# Designing a Helical Minibinder for a Pyrobaculum Protein

The target is a Pyrobaculum protein annotated as "conserved within P. aerophilum", or possibly one domain of it.

Target sequence: MKYLVLYLKPCSKMPRDAYAYLGFQINNGKVKHLVATSRGLETVTSRCEECIFYKLASSSYVYGQPAIVGGKLKVIVSDNRAVRRLISQHLPQVVKVVEMRHTGLIITDRQREVLLSLANGHNLTTVARQNNVSKVAVYKMFKTALRKLSLILA

Starting binder, 70 residues: SERERMLKAYKLMVRYRYKNNPTFKKLLLKYAPLIKALYKFAVENKVDDEDIKEELIFLEALYIVLEEIQ

This is the structural model for those sequences.
Amino acid sequence: MKYLVLYLKPCSKMPRDAYAYLGFQINNGKVKHLVATSRGLETVTSRCEECIFYKLASSSYVYGQPAIVGGKLKVIVSDNRAVRRLISQHLPQVVKVVEMRHTGLIITDRQREVLLSLANGHNLTTVARQNNVSKVAVYKMFKTALRKLSLILA
Amino acid sequence: SERERMLKAYKLMVRYRYKNNPTFKKLLLKYAPLIKALYKFAVENKVDDEDIKEELIFLEALYIVLEEIQ
């Protein structure tokens, strides 16, 4: 199974000072976004029946929770024909698309074991030696696990 | 600073979701040992790669909130 990470232009009603995205709800053809702003927690209701986020979310293609990243709405979605068509139909709203394999959302037992040994006082050299890989490979595992955790939990 | 603002935002998000999202709570606690290991490694080795800058800030937010919970 494949996924896409989409970076979407936020809707025009999204406050410019929104700095955290807390969640959303779909009700009667509308999206309610819960965000944190300088004034506190706010709900932003958009009339987005024609917007790509509403269509993705109402069709259950969205995984996890969206996030505000660099002033854009980051969303993880299924990579299928219907989703690809929605993207093509709403290109002006889509800033960036990143393809990801299903393993991009899974931290393997090997990755976990190698990386947990880092916390036990083992340096990169020791961990690399114990697992018969280069220090560069262990560092790449660290960056990969960090990116996966950020996708799973963000 | 931008870093401080992002860290504040991530901490708020993690606290809110921990309290209000049972699936998130389970995942956070499931990955807590790994989160702590990655954070300690990043601090000890002064990891500052630009291509994971936002992920490092998020990792710090996860660590801080996990310490508050424990």

The binder's three helices spanned two regions of the target. Helix 1 lay against strands bearing target Y19, L22 and L34. Helices 2 and 3, with their connecting loop, covered a largely hydrophobic helical surface that included target L115, F142, L146 and L153 and was bordered by target K143 and R147.

All structures and binding effects were computed with a model, and none was measured. Each mutant of the binder was compared with the reference, the best design up to that point, and replaced it only by scoring above it.

## Helix 1 and the edges of the site

K8W was predicted to boost binding. The helix 1 lysine had only grazed target Y19, whereas the tryptophan rested against the target loop at S38 and G40. Binder M6, A9 and Y10 also gained contacts with the target's strands, suggesting that a broad ring laid over small loop residues helped seat the whole helix. This mutant became the reference.

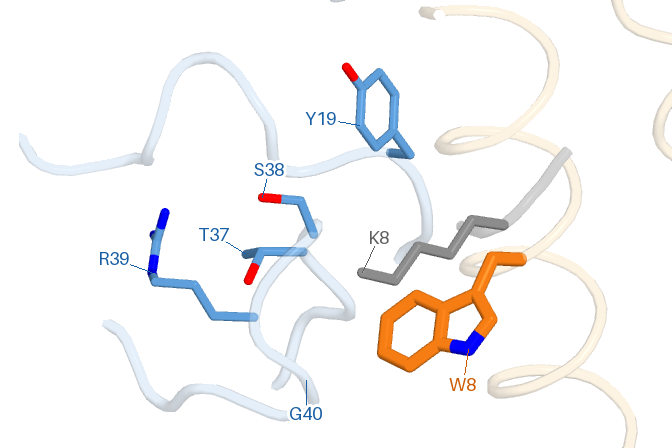
K8W near target Y19, S38 and G40, with the old side chain in gray, the new one in orange and target residues in blue. Each close-up shows one of several predicted models, with close polar atoms joined by dashes; the description keeps to bonds found in a majority of the models.

P33M+K40M left predicted binding essentially unchanged, and the reference stood. On helix 2, M33 brushed target L116 as the proline had, while M40 just reached target A119, where the lysine had lacked a stable partner. Both positions seemed too peripheral for methionine to bury much surface.

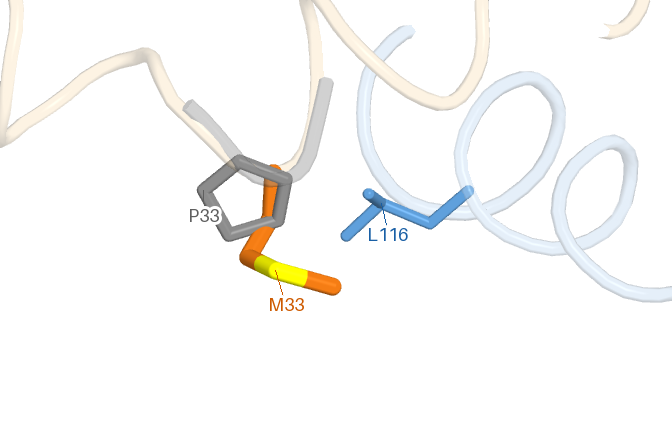
P33M beside target L116.

M13F scored far below the reference. The methionine had fitted against target A20 and L22; phenylalanine kept L22 but exchanged A20 for target Q65 and A154. Binder W8 and A9 lost contacts too, so the rigid ring may have displaced helix 1 where a flexible chain had been accommodated.

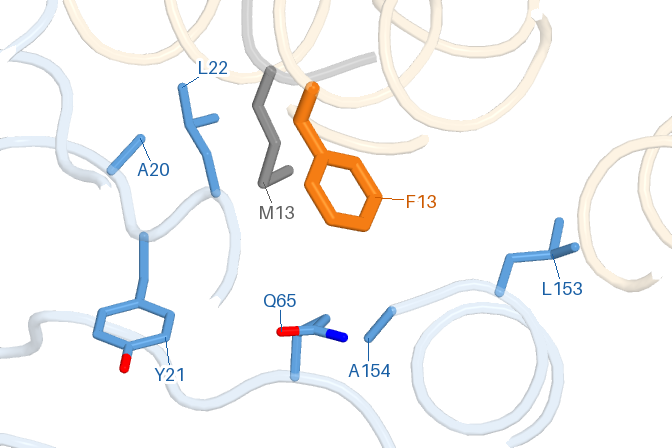
M13F among target A20, L22, Q65 and A154.

L12E+F24Y was computed to be unfavorable. Glutamate left the leucine's place against target G40 and L41 for target Y19, and binder M6, A9 and Y10 lost strand contacts. Y24, on helix 2, remained against target L153 and added a hydrogen bond to its backbone. A charge in a nonpolar patch was a plausible cause, although the two mutations were not separated.

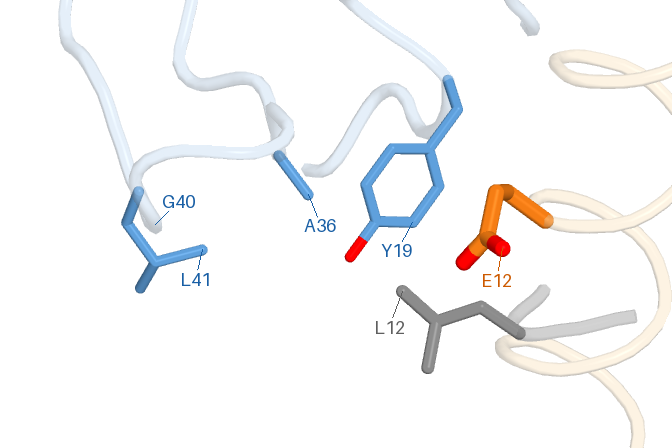
L12E with target Y19, A36, G40 and L41.

## Helix 2 and the following loop

L27I+L34R was expected to reduce affinity sharply. I27 touched target L153 more firmly than the leucine had. R34, however, gave up hydrophobic contacts with target I107, L115 and L149 and lay near target R112. Lost packing and repulsion between like charges probably dominated, though L27I could have contributed.

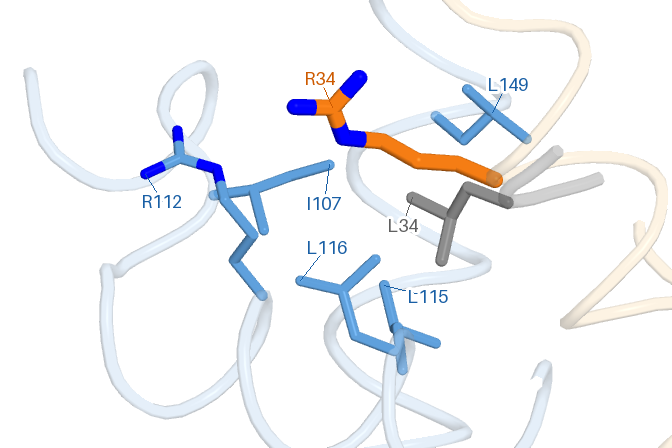
L34R with target I107, R112, L115 and L149.

I35Y came out behind in the prediction. Isoleucine had only skimmed target L149 and L153, while tyrosine pressed against both and hydrogen-bonded to the L149 backbone. Elsewhere, binder R17 lost its bond to target A154, and binder W8 and Y31 lost contacts. Making room for the ring may have cost more than it gained locally.

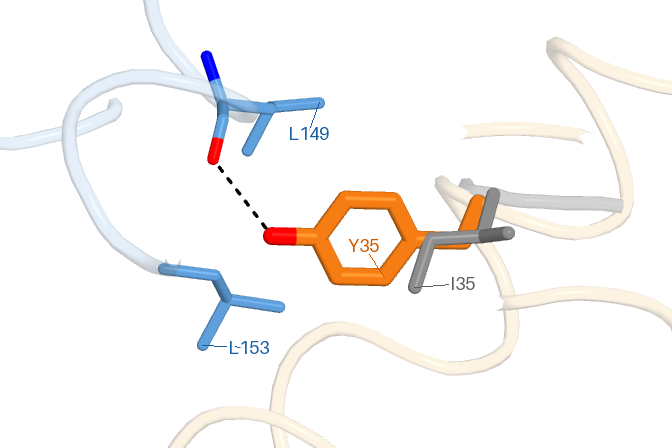
I35Y beside target L149 and L153.

M6K+I52T was predicted to diminish binding. K6 lay against target Y19, as the methionine had. In the loop, T52 retained target K143 and L146 but no longer reached R147. The smaller, more polar threonine may have covered this patch less well, but its effect could not be separated from that of M6K.

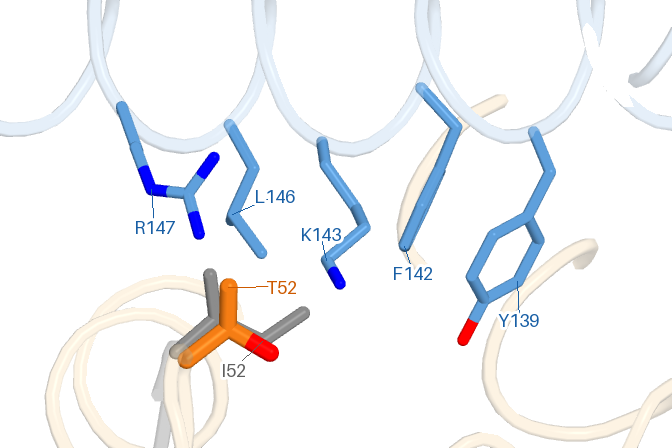
I52T near target K143, L146 and R147.

N45E scored about level with the reference and was not kept. Both side chains, at the end of helix 2, made only glancing contact with target N123 and L124. The new charge found no partner and presumably stayed in solvent.

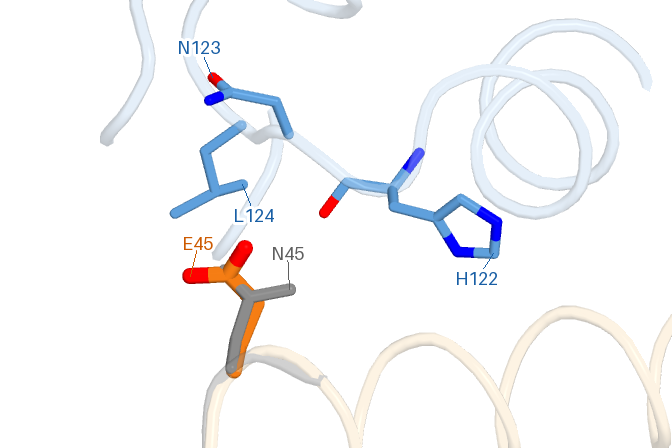
N45E near target H122, N123 and L124.

## Around the target's C-terminus

F58I was computed to be roughly neutral, leaving the reference in place. The helix 3 phenylalanine had covered target S150, L153 and A154, and isoleucine kept only A154. The aromatic ring therefore appeared dispensable, at least when another sizable hydrophobic group replaced it.

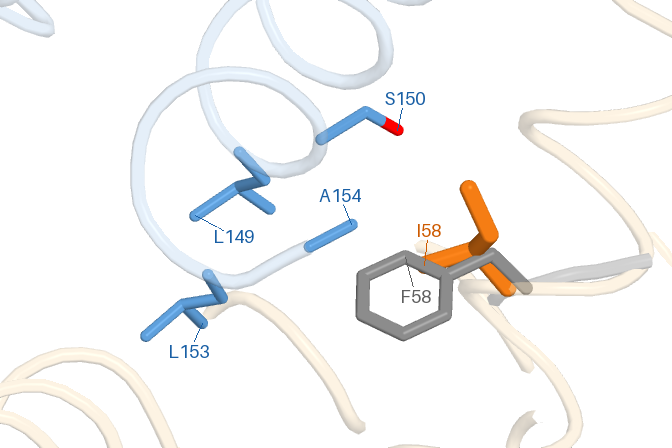
F58I with target S150, L153 and A154.

R17M+Y31L fell far behind in the prediction. The helix 1 arginine had hydrogen-bonded to the backbones of target Y21, L153 and A154, linking the two regions of the site. Methionine could not make those bonds and simply rested against target Q65. On helix 2, L31 retained target L149 but traded I107 and I152 for L153. Losing the arginine's bonds was a likely cause, although neither mutation was tested alone.

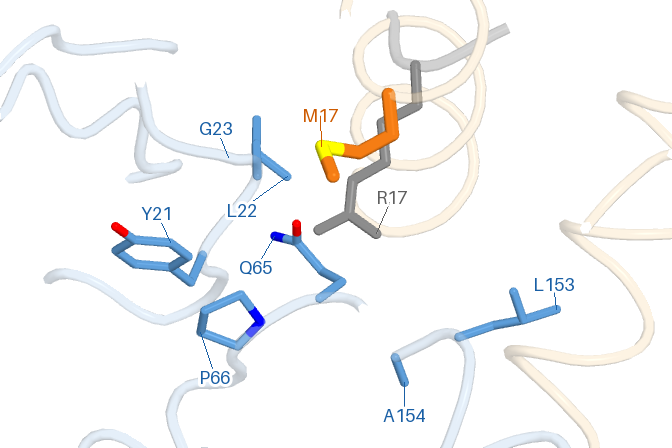
R17M with target Y21, Q65, L153 and A154.

## Along the face of helix 2

A37L was expected to reduce affinity. Leucine met the same target residues as alanine, L116 and A119, while binder E44 and N45 gained contacts with target H122. The contacts offered no clear explanation, but extra bulk may have shifted the helix at a point of close approach.

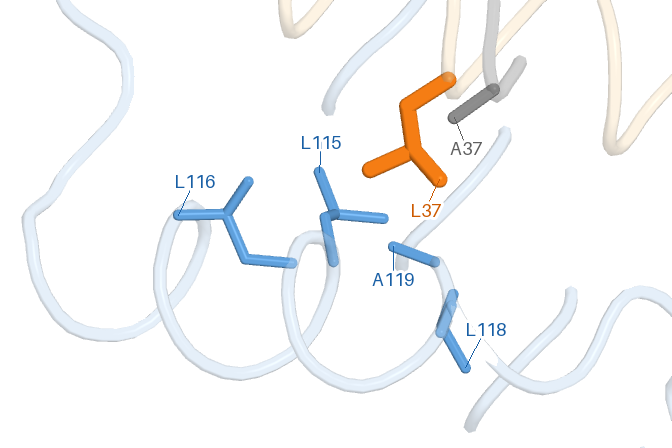
A37L facing target L116 and A119.

F24L scored below the reference. The phenylalanine had rested on target L153, whereas leucine only brushed I152 and L153, and several helix 1 contacts were lost. The shorter side chain probably covered this end of the target helix less effectively.

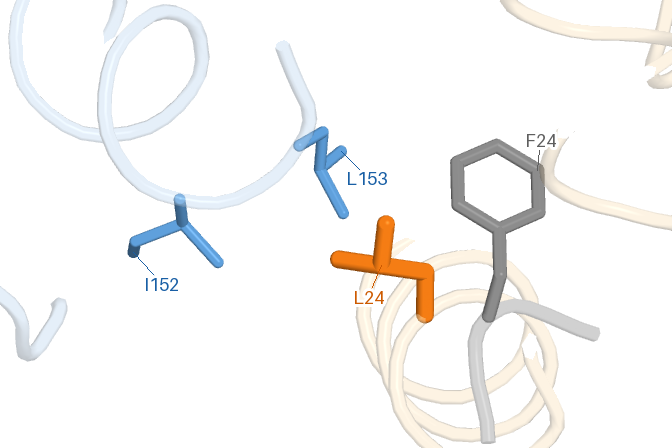
F24L beside target I152 and L153.

A37V+F58T was predicted to diminish binding greatly. V37 still met target L116 and A119, but T58 kept only faint contact with target S150 and A154, and binder W8 left its target loop. Crowding at position 37 would agree with A37L, and threonine lacked the hydrophobic bulk that F58I had preserved. Either or both could have been responsible.

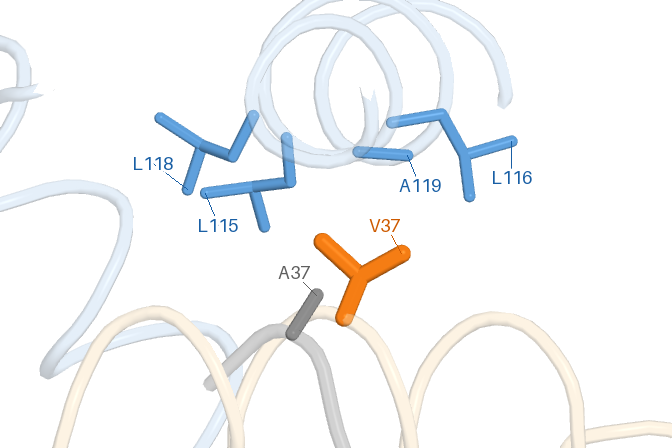
A37V facing target L116 and A119.

F41D was computed to be unfavorable. The ring had nestled among target L118, L124, Y139 and F142. Aspartate kept L118 and F142 and gained a backbone hydrogen bond with target A119, but lost L124 and Y139. That bond apparently did not repay the cost of putting a small, charged group in a hydrophobic pocket.

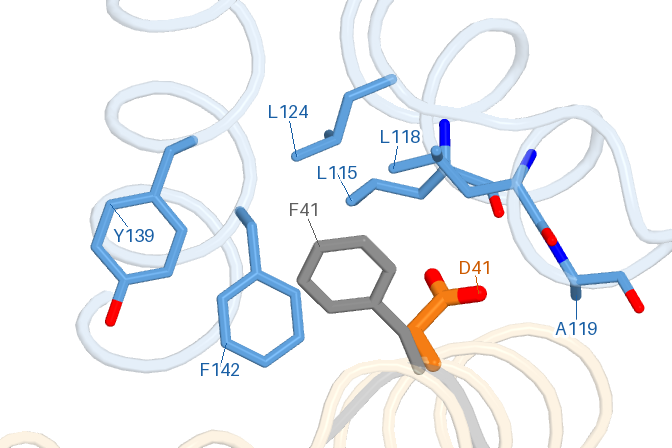
F41D among target L118, A119, L124, Y139 and F142.

L27Q+L38M came out ahead in the prediction and became the reference, with K8W retained. Q27, like the leucine, only grazed target I152 and L153. M38 kept target F142 and A145, released L115, and reached L146 and L149; binder L56 also gained contact with target F142. The flexible methionine may have fitted this surface better than branched leucine, although the gain was established only for the pair.

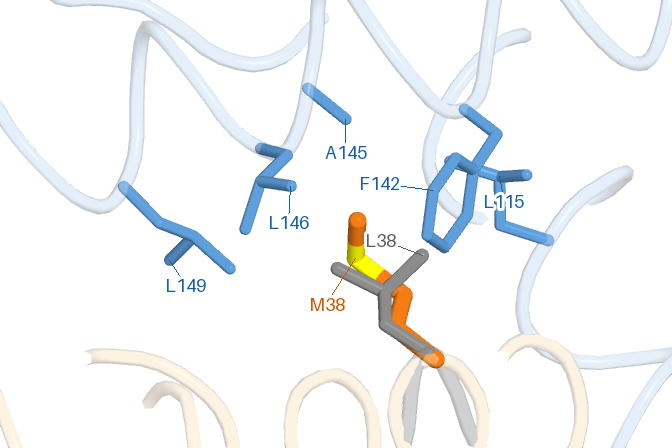
L38M among target L115, F142, A145, L146 and L149.

A37F scored below this new reference. Alanine had lightly touched target L115, L116, L118 and A119. The ring extended across L118 and A119 to target H122, while binder F41 lost its own contact with target L118. As with the other enlargements here, added bulk seemed to disturb the fit of helix 2.

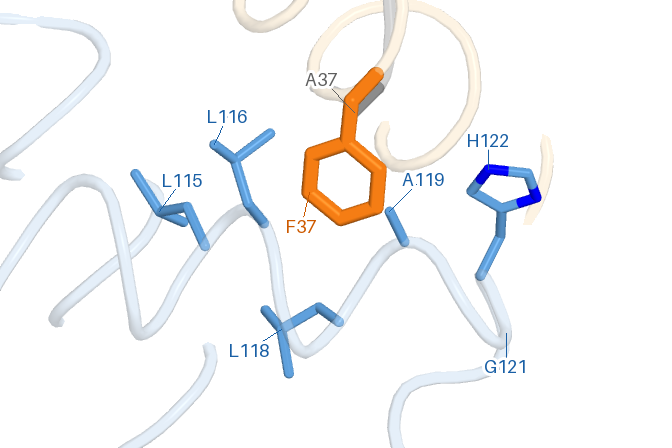
A37F near target L118, A119 and H122.

## The final interface

The best design was K8W+L27Q+L38M. It scored far above the starting binder, and its interface was predicted with confidence.

Final sequence: SERERMLWAYKLMVRYRYKNNPTFKKQLLKYAPLIKAMYKFAVENKVDDEDIKEELIFLEALYIVLEEIQ

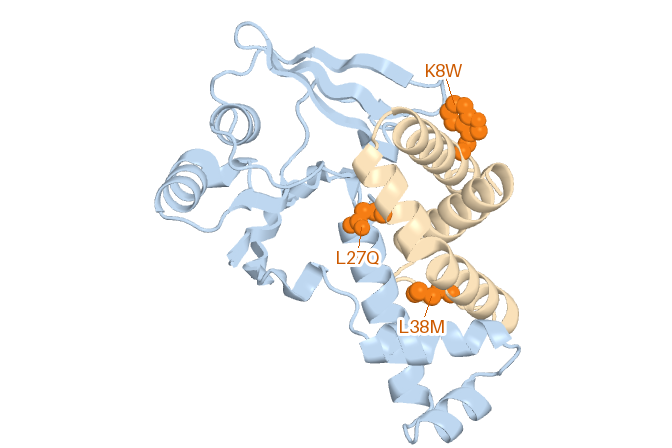
The final complex, with the target in pale blue, the binder in pale orange and the side chains that differ from the start as orange spheres.

The predictions favored a binder that engaged both regions of the target. On the strand side, this meant tryptophan at binder position 8 over target S38 and G40, and flexible methionine at 13 against target A20 and L22. Paired mutants also supported leucine at 12 and arginine at 17, the latter bonding to the target backbone.

On the helical side, the predictions favored phenylalanine at binder positions 24 and 41, isoleucine over tyrosine at 35, and a small alanine at 37. Paired mutants pointed to Y31, L34, I52 and M38 (alongside Q27) for covering the hydrophobic surface. Position 58 accepted phenylalanine or isoleucine, while 33, 40 and 45 tolerated the substitutions tried. Binder D49 and D51 formed salt bridges with the target's basic K143/R147 edge, but their contribution was never tested.

The changes to avoid, according to the predictions, were charges in hydrophobic patches, particularly a positive one near target R112, and extra bulk where the surfaces already fitted closely. New hydrogen bonds or contacts did not by themselves improve predicted binding, so each was best judged together with its effect on the rest of the interface.